# Mutating a nanobody against a Chitinophaga YbaK domain protein

The target was the YbaK/aminoacyl-tRNA synthetase-associated domain-containing protein from Chitinophaga.

Target sequence: MFFVSEIKETEPSEFKTPLQRMVYEMFREKEVKYERVDTDPAITMEDCVRIDERLNVKTVKTLFLCNRQQTNFYLVVTTAEKPFKTSDLSAELEISRLSFAPVDLLKSILGTDVGAVTVFGLMLDKQLNVQLVIDRDVLTEEWYGCSDGTTTSYLKLSTEWVLNEFIPAIGHAPKFVQL

Starting nanobody, numbered sequentially along the chain: QVQLQESGGGLVQAGGSLTLSCAVSGLTSSIVAMGWFRQAPGKEREFVAAILTINGRTYYTDSVKGRFTISRDNAKNTVFLQMNSLKPEDTAVYYCAAKPPNSRILVAMESEYDYWGQGTQVTVSS

Structure prediction before any mutation:
Amino acid sequence: MFFVSEIKETEPSEFKTPLQRMVYEMFREKEVKYERVDTDPAITMEDCVRIDERLNVKTVKTLFLCNRQQTNFYLVVTTAEKPFKTSDLSAELEISRLSFAPVDLLKSILGTDVGAVTVFGLMLDKQLNVQLVIDRDVLTEEWYGCSDGTTTSYLKLSTEWVLNEFIPAIGHAPKFVQL
Amino acid sequence: QVQLQESGGGLVQAGGSLTLSCAVSGLTSSIVAMGWFRQAPGKEREFVAAILTINGRTYYTDSVKGRFTISRDNAKNTVFLQMNSLKPEDTAVYYCAAKPPNSRILVAMESEYDYWGQGTQVTVSS
Repeated sequence: MFFVSEIKETEPSEFKTPLQRMVYEMFREKEVKYERVDTDPAITMEDCVRIDERLNVKTVKTLFLCNRQQTNFYLVVTTAEKPFKTSDLSAELEISRLSFAPVDLLKSILGTDVGAVTVFGLMLDKQLNVQLVIDRDVLTEEWYGCSDGTTTSYLKLSTEWVLNEFIPAIGHAPKFVQL
Repeated sequence: QVQLQESGGGLVQAGGSLTLSCAVSGLTSSIVAMGWFRQAPGKEREFVAAILTINGRTYYTDSVKGRFTISRDNAKNTVFLQMNSLKPEDTAVYYCAAKPPNSRILVAMESEYDYWGQGTQVTVSS
């Protein structure tokens, strides 16, 4: 049976990753309002639906891509239900072929494990090597649902806060696309 | 950029066993899960089993639990599906697939897999 906790407005009792700890330290410092749930790892679409229903939010899909030379990196945020093709993104950005970035680079650049890619990983990208790319369909939602950097905890945040407070505060500027 | 090739399919009597293999080549450093899916005649393709490359954790659809085992040989970049106690209902084309990382595990979802093999036929006779 897939577990989803009751809604919490408090941080986890212990942190599973350095990134997760950084997320809640930043929330505390900036007095960010959020809701979250603890979960089992979600392996089916029904599991994800149960998370979304409990939080009353649509969690986003976040992907990490690079060029062939692994010199340019992209963090892409899109809606969960859309199929994603790297060729669609490279066409939108008018750039050469993209591929999914190696797992070791995901961990070293964004501080996350597989299955927990999140916009908050950009806090670790101090040199601004990662281009954030946001699908305009994400912007149609008042609330932004995402991982907190783990596979077992999910957040509901203001979309406006993510775009207008968080991203500028860490020095990033998104590119917007229609996927 | 990632190529997958299944082998090991064939005809087997009910109650028998087969081992499917999936050879993985190309740029495999971006692969976080390997999965097996199957498509019976006239049906949609369905999830069978998956294994995470980082920690070896496995997942199975209910109808194959206890009968099928997914495993991986990292040295040879090969994924296996050991199928025991086969039933006529297991007759299908079996596909190997590979999943890149994102914000979700979702190893049972076909749409999460970007790389697919051509499939191998398994036929279980009564």

All structures and effects on binding reported here were computed rather than measured, with outcomes judged by an interface score.

## S30R/Y59N

This variant, mutated in CDR1 and CDR2, was inferior to the starting design by the score. Ser30 had rested against target Phe100. Arg30 kept that contact, reached target Pro102, and hydrogen-bonded to target Ser99 and the Phe100 backbone. Asn59, like the tyrosine, touched target Ile43. However, CDR3 lost its main-chain hydrogen bonds to target Gly115 and Val117, which may have outweighed the gains.

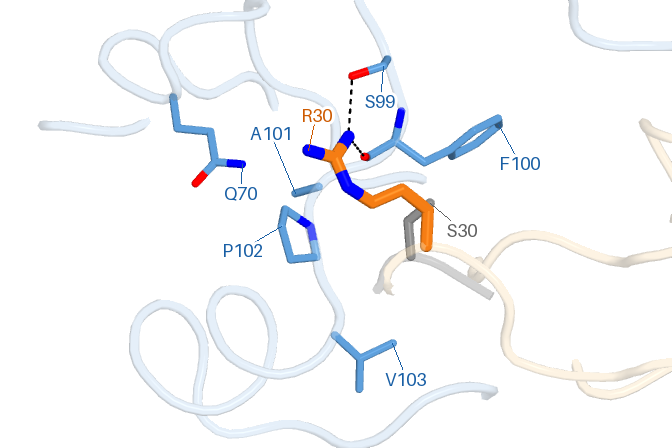
S30R beside target Ser99, Phe100 and Pro102, with the old side chain gray, the new one orange and target residues blue. The close-ups each come from a single predicted structure, whose polar contacts are dashed; the text follows the consensus of the predictions, so the two can differ.

## N102G/A108K

Together, these CDR3 mutations scored as far inferior to the starting design. Glycine gave up the contacts of Asn102 with target Lys61 and Leu63, but kept the backbone bond to target Val117 and added one to Val114. Lys108, like alanine, bonded to the backbone of target Ile43 and lay against Thr44. These modest differences did not explain so large a drop.

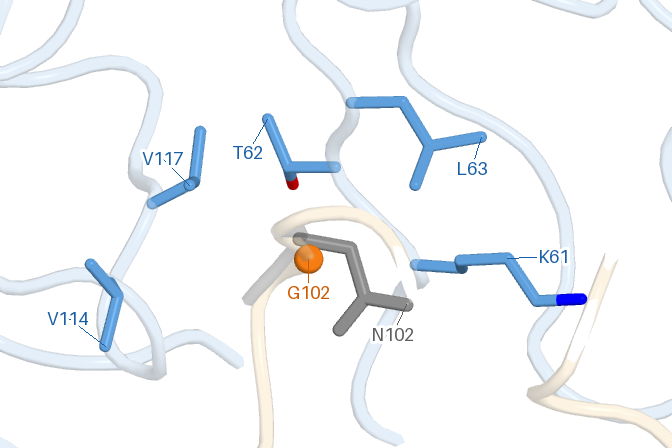
N102G among target Lys61, Leu63, Val114 and Val117.

## P101W/A108Y/Y115L

The score placed this CDR3 variant far below the starting design. Pro101 had touched target Leu106, Ala108 had met target Ile43 and Thr44, and Tyr115 had only grazed target Phe100. The variant could not be placed reliably, so its contacts were unknown. Exchanging a compact, rigid proline for tryptophan may have disturbed the loop, although no mutation was isolated.

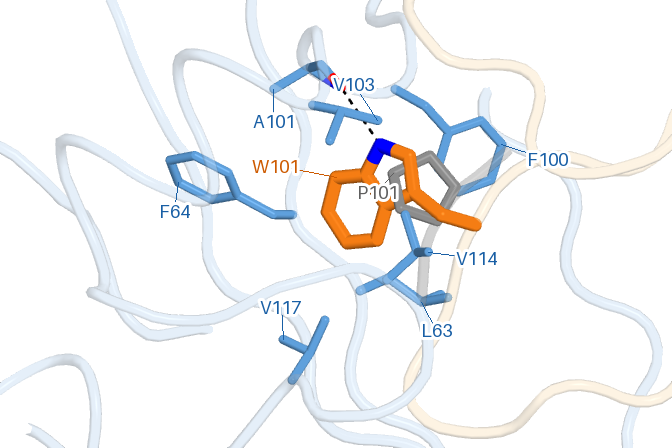
P101W with target Leu63, Phe100, Val103 and Val114.

## V107I/D114Q

This pair was about level with the starting design, which remained the current lead. Ile107 preserved valine's backbone bond and packing with target Ile43, as might be expected of a similar branched side chain. Gln114 stayed against target Phe100 and added a hydrogen bond to the backbone of target Phe84, with no net benefit to the variant.

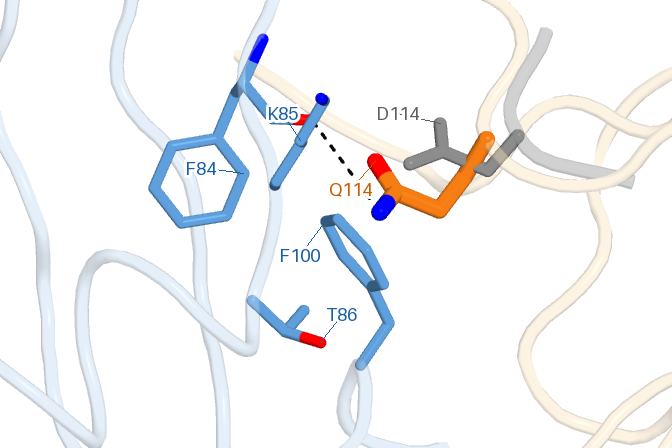
D114Q near target Phe84, Lys85, Thr86 and Phe100.

## S103D/L106P

By the score, this variant was far inferior to the current lead. Ser103 had hydrogen-bonded to the backbone of target Val60 and Thr62. Nanobody Leu106 had bonded through its main chain to target Ala42 while nestling against Ile43, Thr44 and Cys48. No dependable complex emerged. Aspartate brings charge to a site lined with backbone groups, and proline lacks an amide hydrogen, so either could have been disruptive.

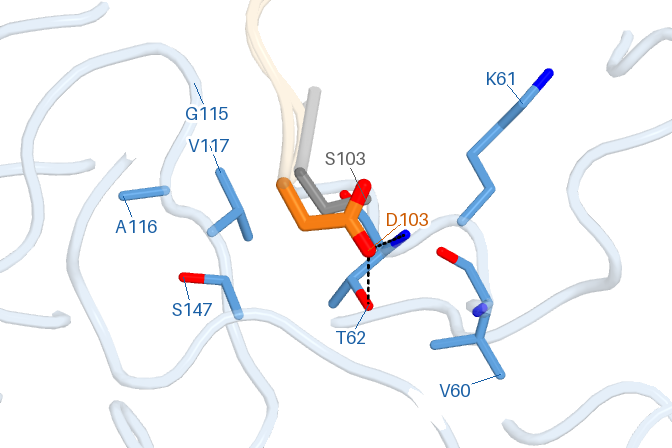
S103D with target Val60, Lys61, Thr62 and Val117.

## R57K/N102G/D114Y

These mutations left the score essentially unchanged and were not kept. Neither arginine nor lysine at position 57 held a steady contact. Gly102 traded side-chain packing for additional backbone bonds to target Val114 and Ala116. Tyr114 reached target Phe84 as well as Phe100, while nanobody Glu112 lost its salt bridge to target Lys61. Gains and losses may have cancelled.

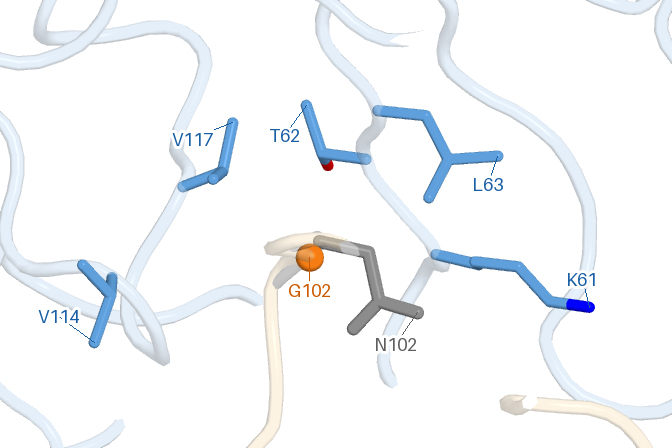
N102G alongside target Lys61, Thr62, Val114 and Val117.

## A108K/D114Y

This combination proved superior by the score and became the current lead. Lys108 retained the backbone bond to target Ile43 and now lay against both Ile43 and Thr44. Where Asp114 had met only target Phe100, tyrosine also contacted target Lys85 and hydrogen-bonded to Thr86. A ring tipped with a hydroxyl plausibly suited this partly aromatic, partly polar surface, though the mutations shared the credit. The gain came despite loss of the salt bridge between nanobody Glu112 and target Lys61.

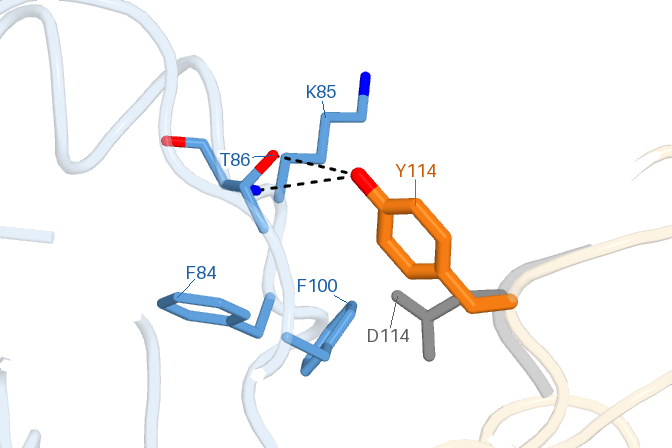
D114Y beside target Phe84, Lys85, Thr86 and Phe100.

## V32K/Y59R/I105F

Mutating all three CDRs gave a far inferior score. The original residues had made largely nonpolar contacts: Val32 with target Val114, Tyr59 with target Ile43, and Ile105 with target Ile43 and Thr151. The variant's position on the target was uncertain. New charges beside hydrophobic side chains, or the bulk of Phe105, may have been responsible.

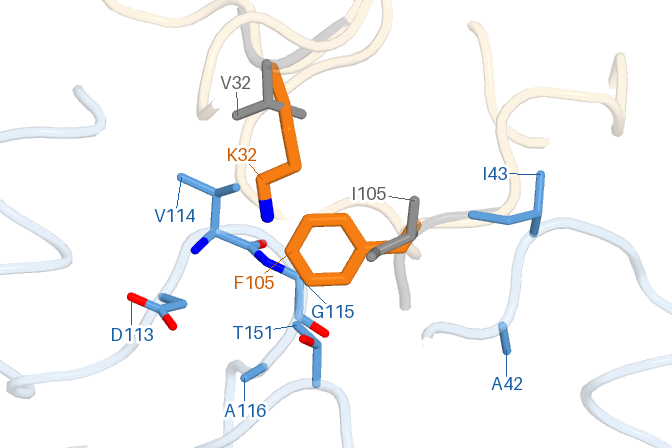
I105F and V32K, overlaid on the earlier design's pose, with target Ile43, Val114 and Thr151.

## S29F/I54L/S103G

Against the current lead, this variant scored as far inferior. Ser29 had formed a backbone bond with target Val103, Ile54 had touched target Val114, and Ser103 had bonded to target Val60 and Thr62. The model offered no trustworthy replacement contacts. Glycine removes serine's hydroxyl and loosens the chain, a possible cause that could not be separated from the other mutations.

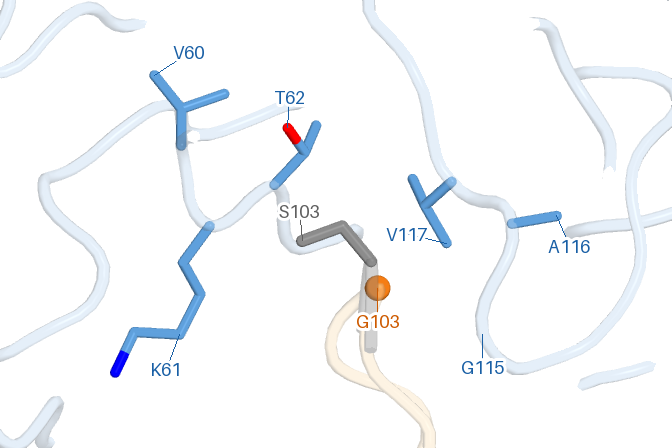
S103G near target Val60, Lys61 and Thr62.

## Y59H/S103T/Y114F

The result was far inferior by the score, and no reliable binding arrangement was predicted. Tyr59 had covered target Ile43, Ser103 had fitted against target Thr62 and Val117, and Tyr114 had hydrogen-bonded to target Thr86. Histidine offers a smaller ring, threonine adds a methyl group and phenylalanine lacks a hydroxyl. Any of these conservative changes might have mattered.

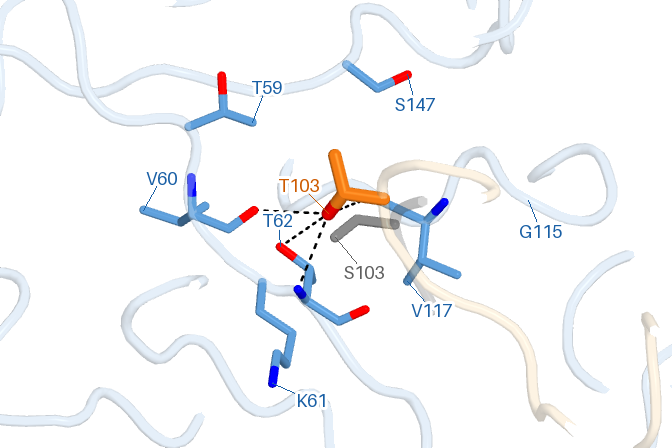
S103T among target Val60, Thr62, Val117 and Ser147.

## R57K/N102G/M109A

Superior by the score, this variant replaced the current lead. Lys57 made no lasting contact, and Ala109 still touched target Met45, as methionine had. Gly102 relinquished target Leu63, and its backbone partners shifted from target Val114 and Val117 to Gly115, Ala116 and Val117. Glycine's flexibility may have helped it follow this loop. Nanobody Tyr114 meanwhile exchanged its bonds to target Thr86 for contact with Phe84. Gly102 and Lys108 had fared badly together in the starting background, so their value apparently depended on other positions.

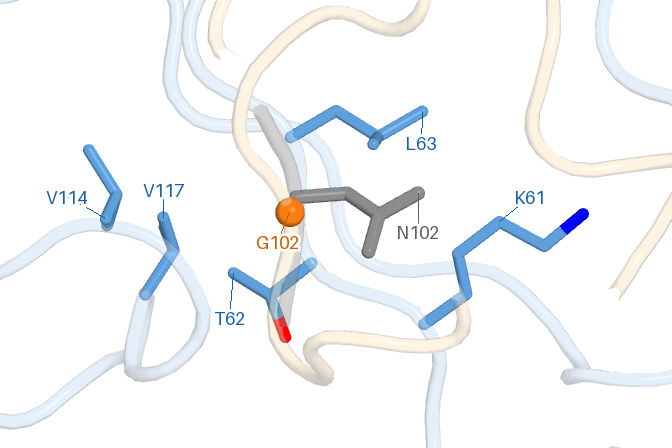
N102G with target Thr62, Leu63, Val114 and Val117.

## I105G/K108Y

The score rated this pair inferior to the current lead. Tyr108 reproduced lysine's contacts with target Ile43 and Thr44. Ile105 had leaned on target Ile43 and Thr151, whereas glycine merely brushed target Ala42 and Gly115. Lost hydrophobic packing at position 105 seemed the likelier cause.

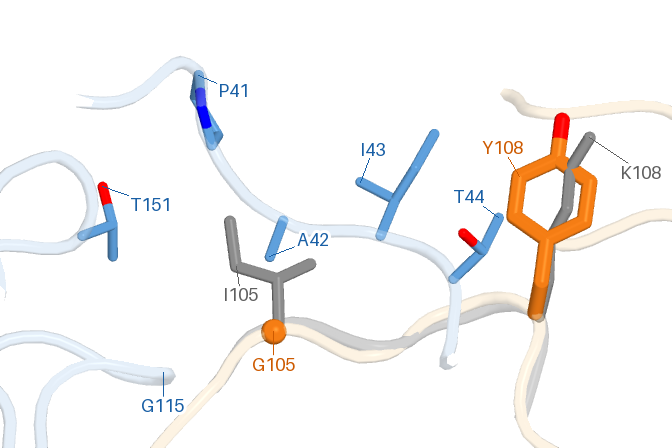
K108Y and I105G beside target Ala42, Ile43, Thr44 and Thr151.

## G102L/S103N/I105L

This set of CDR3 mutations yielded an inferior score. Leu102 reached target Leu63 but lost glycine's backbone bonds to target Ala116 and Val117. Asn103 still bonded to target Val60 and Thr62, although the main-chain pairing with Thr62 disappeared. Leu105 kept isoleucine's partners. Added side-chain packing apparently failed to compensate for a poorer backbone fit.

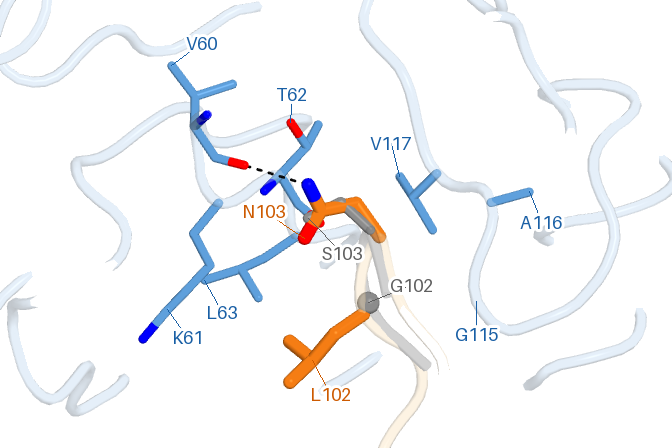
S103N and G102L with target Val60, Thr62, Leu63 and Val117.

## K108R/Y114D

With these mutations, the design was far inferior by the score. Arg108 engaged target Ile43 and Thr44 just as lysine had. Restoring Asp114 preserved contact with target Phe100 but lost Phe84. This suggested that a small, charged side chain suited the aromatic patch less well than tyrosine, though an effect of arginine could not be excluded.

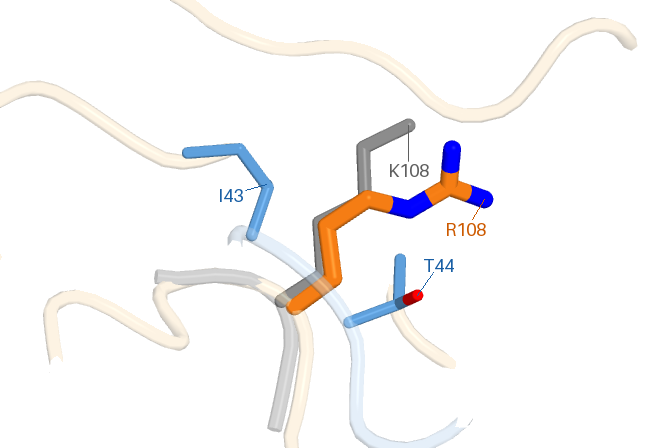
K108R next to target Ile43 and Thr44.

## S103E/L106N/Y114L

This variant scored as inferior to the current lead. Glu103 reached further than serine, to target Thr59, Cys146, Ser147 and Tyr154, but lost the main-chain pairing with Thr62. Asn106 kept the backbone bond to target Ala42 while losing leucine's packing against Ala42, Thr44, Met45 and Cys48. Leu114 touched only target Phe100. Glutamate's wider reach probably could not offset the lost pairing and nonpolar contact.

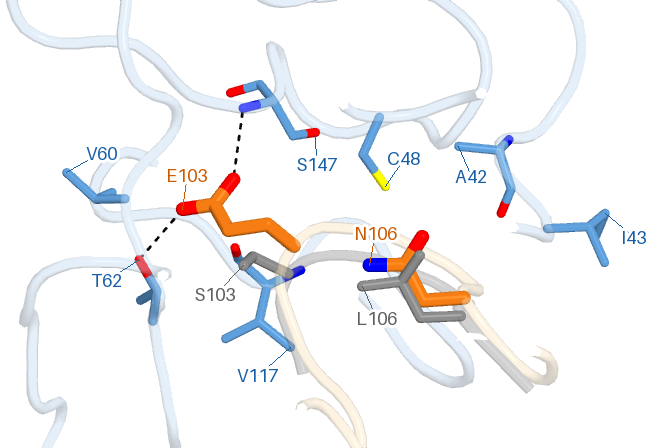
S103E and L106N among target Ala42, Cys48, Thr62 and Ser147.

## I105L/Y114I

The score hardly moved, and the current lead was retained. Leu105 stayed on target Ile43 and exchanged Thr151 for Gly115. Ile114 held target Phe100 without reaching Phe84. Both positions seemed to tolerate another hydrophobic side chain, and the Phe84 contact appeared dispensable here.

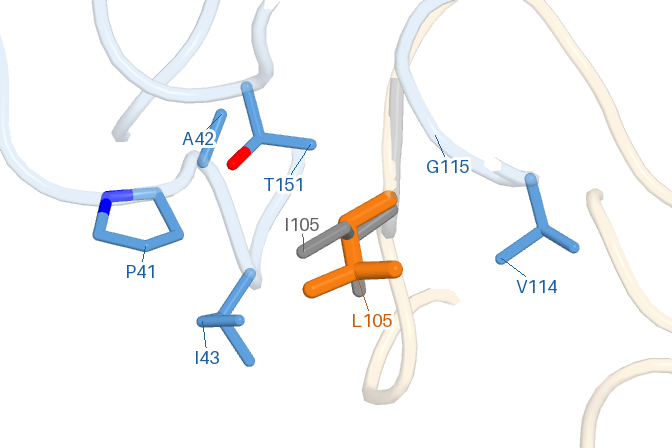
I105L near target Ile43, Gly115 and Thr151.

## S103P/Y114W

This combination was inferior by the score. Trp114 extended tyrosine's packing to target Lys85 and Thr86. Pro103, which has neither a hydroxyl nor an amide hydrogen, lost serine's bonds to target Val60 and Thr62 and instead made a backbone bond to target Tyr154. That loss plausibly outweighed any benefit from the larger ring.

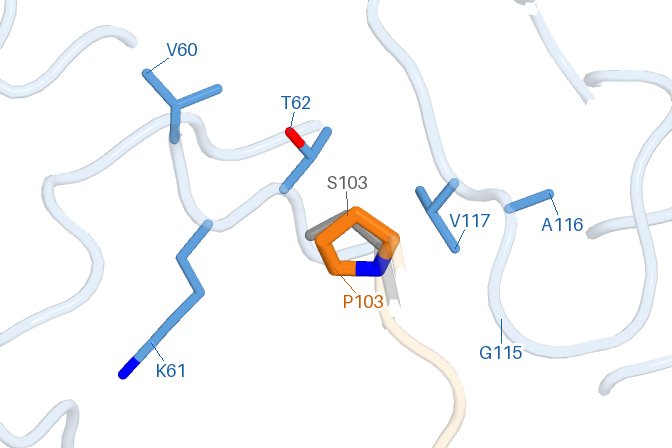
S103P with target Val60, Lys61, Thr62 and Val117.

## M34V/K99L

By the score, this pair was superior, and it was carried forward. Neither position, in CDR1 and CDR3 respectively, touched the target steadily before or after mutation. Elsewhere, nanobody Arg104 gained a bond to the backbone of target Ala80 but approached the like-charged Lys61. Nanobody Gly102 switched a backbone bond from target Gly115 to Val114, and Ser103 lost its bond to target Val60. The contacts did not clearly explain the gain, which may have arisen indirectly through the shape of CDR3.

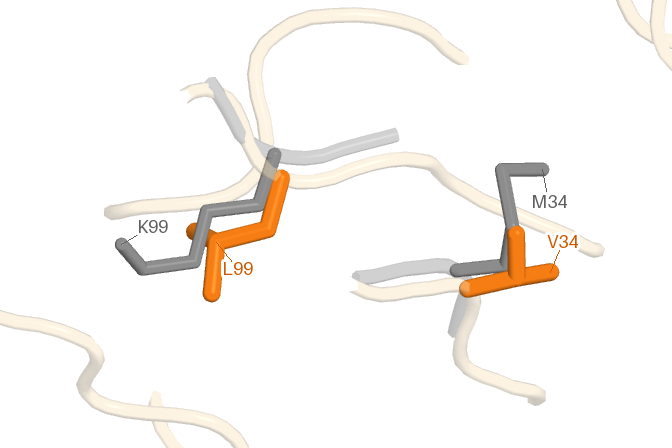
M34V and K99L in the nanobody, with no target residue close enough to be drawn.

## The resulting design

The best design carried M34V/R57K/K99L/N102G/A108K/M109A/D114Y. It was far superior to the starting nanobody by the score, and its interface was predicted with confidence.

Final sequence: QVQLQESGGGLVQAGGSLTLSCAVSGLTSSIVAVGWFRQAPGKEREFVAAILTINGKTYYTDSVKGRFTISRDNAKNTVFLQMNSLKPEDTAVYYCAALPPGSRILVKAESEYYYWGQGTQVTVSS

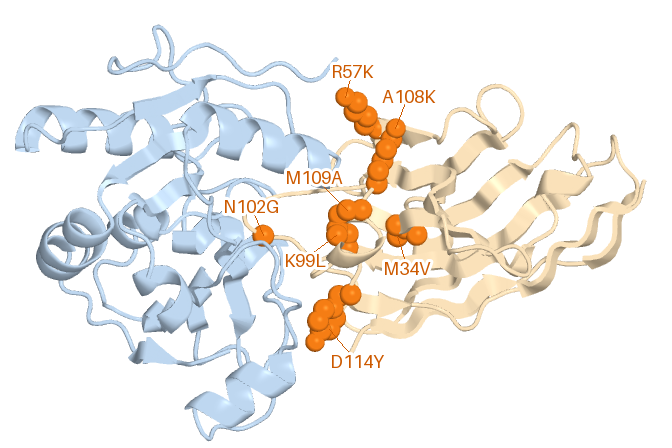
The whole final complex, with the target pale blue, the nanobody pale orange and side chains that differ from the start as orange spheres.

## What this target wants from a binder

The predictions favored a CDR3 that paired its backbone with the target's: position 102 with the target loop from Val114 to Val117, position 103 with target Thr62 in a strand, and positions 107 and 108 with target Ile43. Glycine at 102 and lysine at 108 served well, but only in some combinations. Serine was the safest residue at 103. Every variant that replaced it was inferior, although each also carried other mutations.

Around these bonds, the predictions favored nonpolar packing: isoleucine or leucine at 105, leucine at 106 against target Met45 and Cys48, and a sizeable hydrophobic residue at 114 against target Phe100, where tyrosine could also bond to Thr86. Nanobody Val32, Tyr59 and Pro101 supplied further packing, while Val34 and Leu99 helped as a pair without touching the target.

The predictions disfavored variants that stripped the hydrophobic side chain from 105 or 106, put charges at 32 and 59, replaced Pro101 with tryptophan or returned aspartate to 114. Extra side-chain contacts generally did not pay when they came at the expense of backbone pairing in CDR3.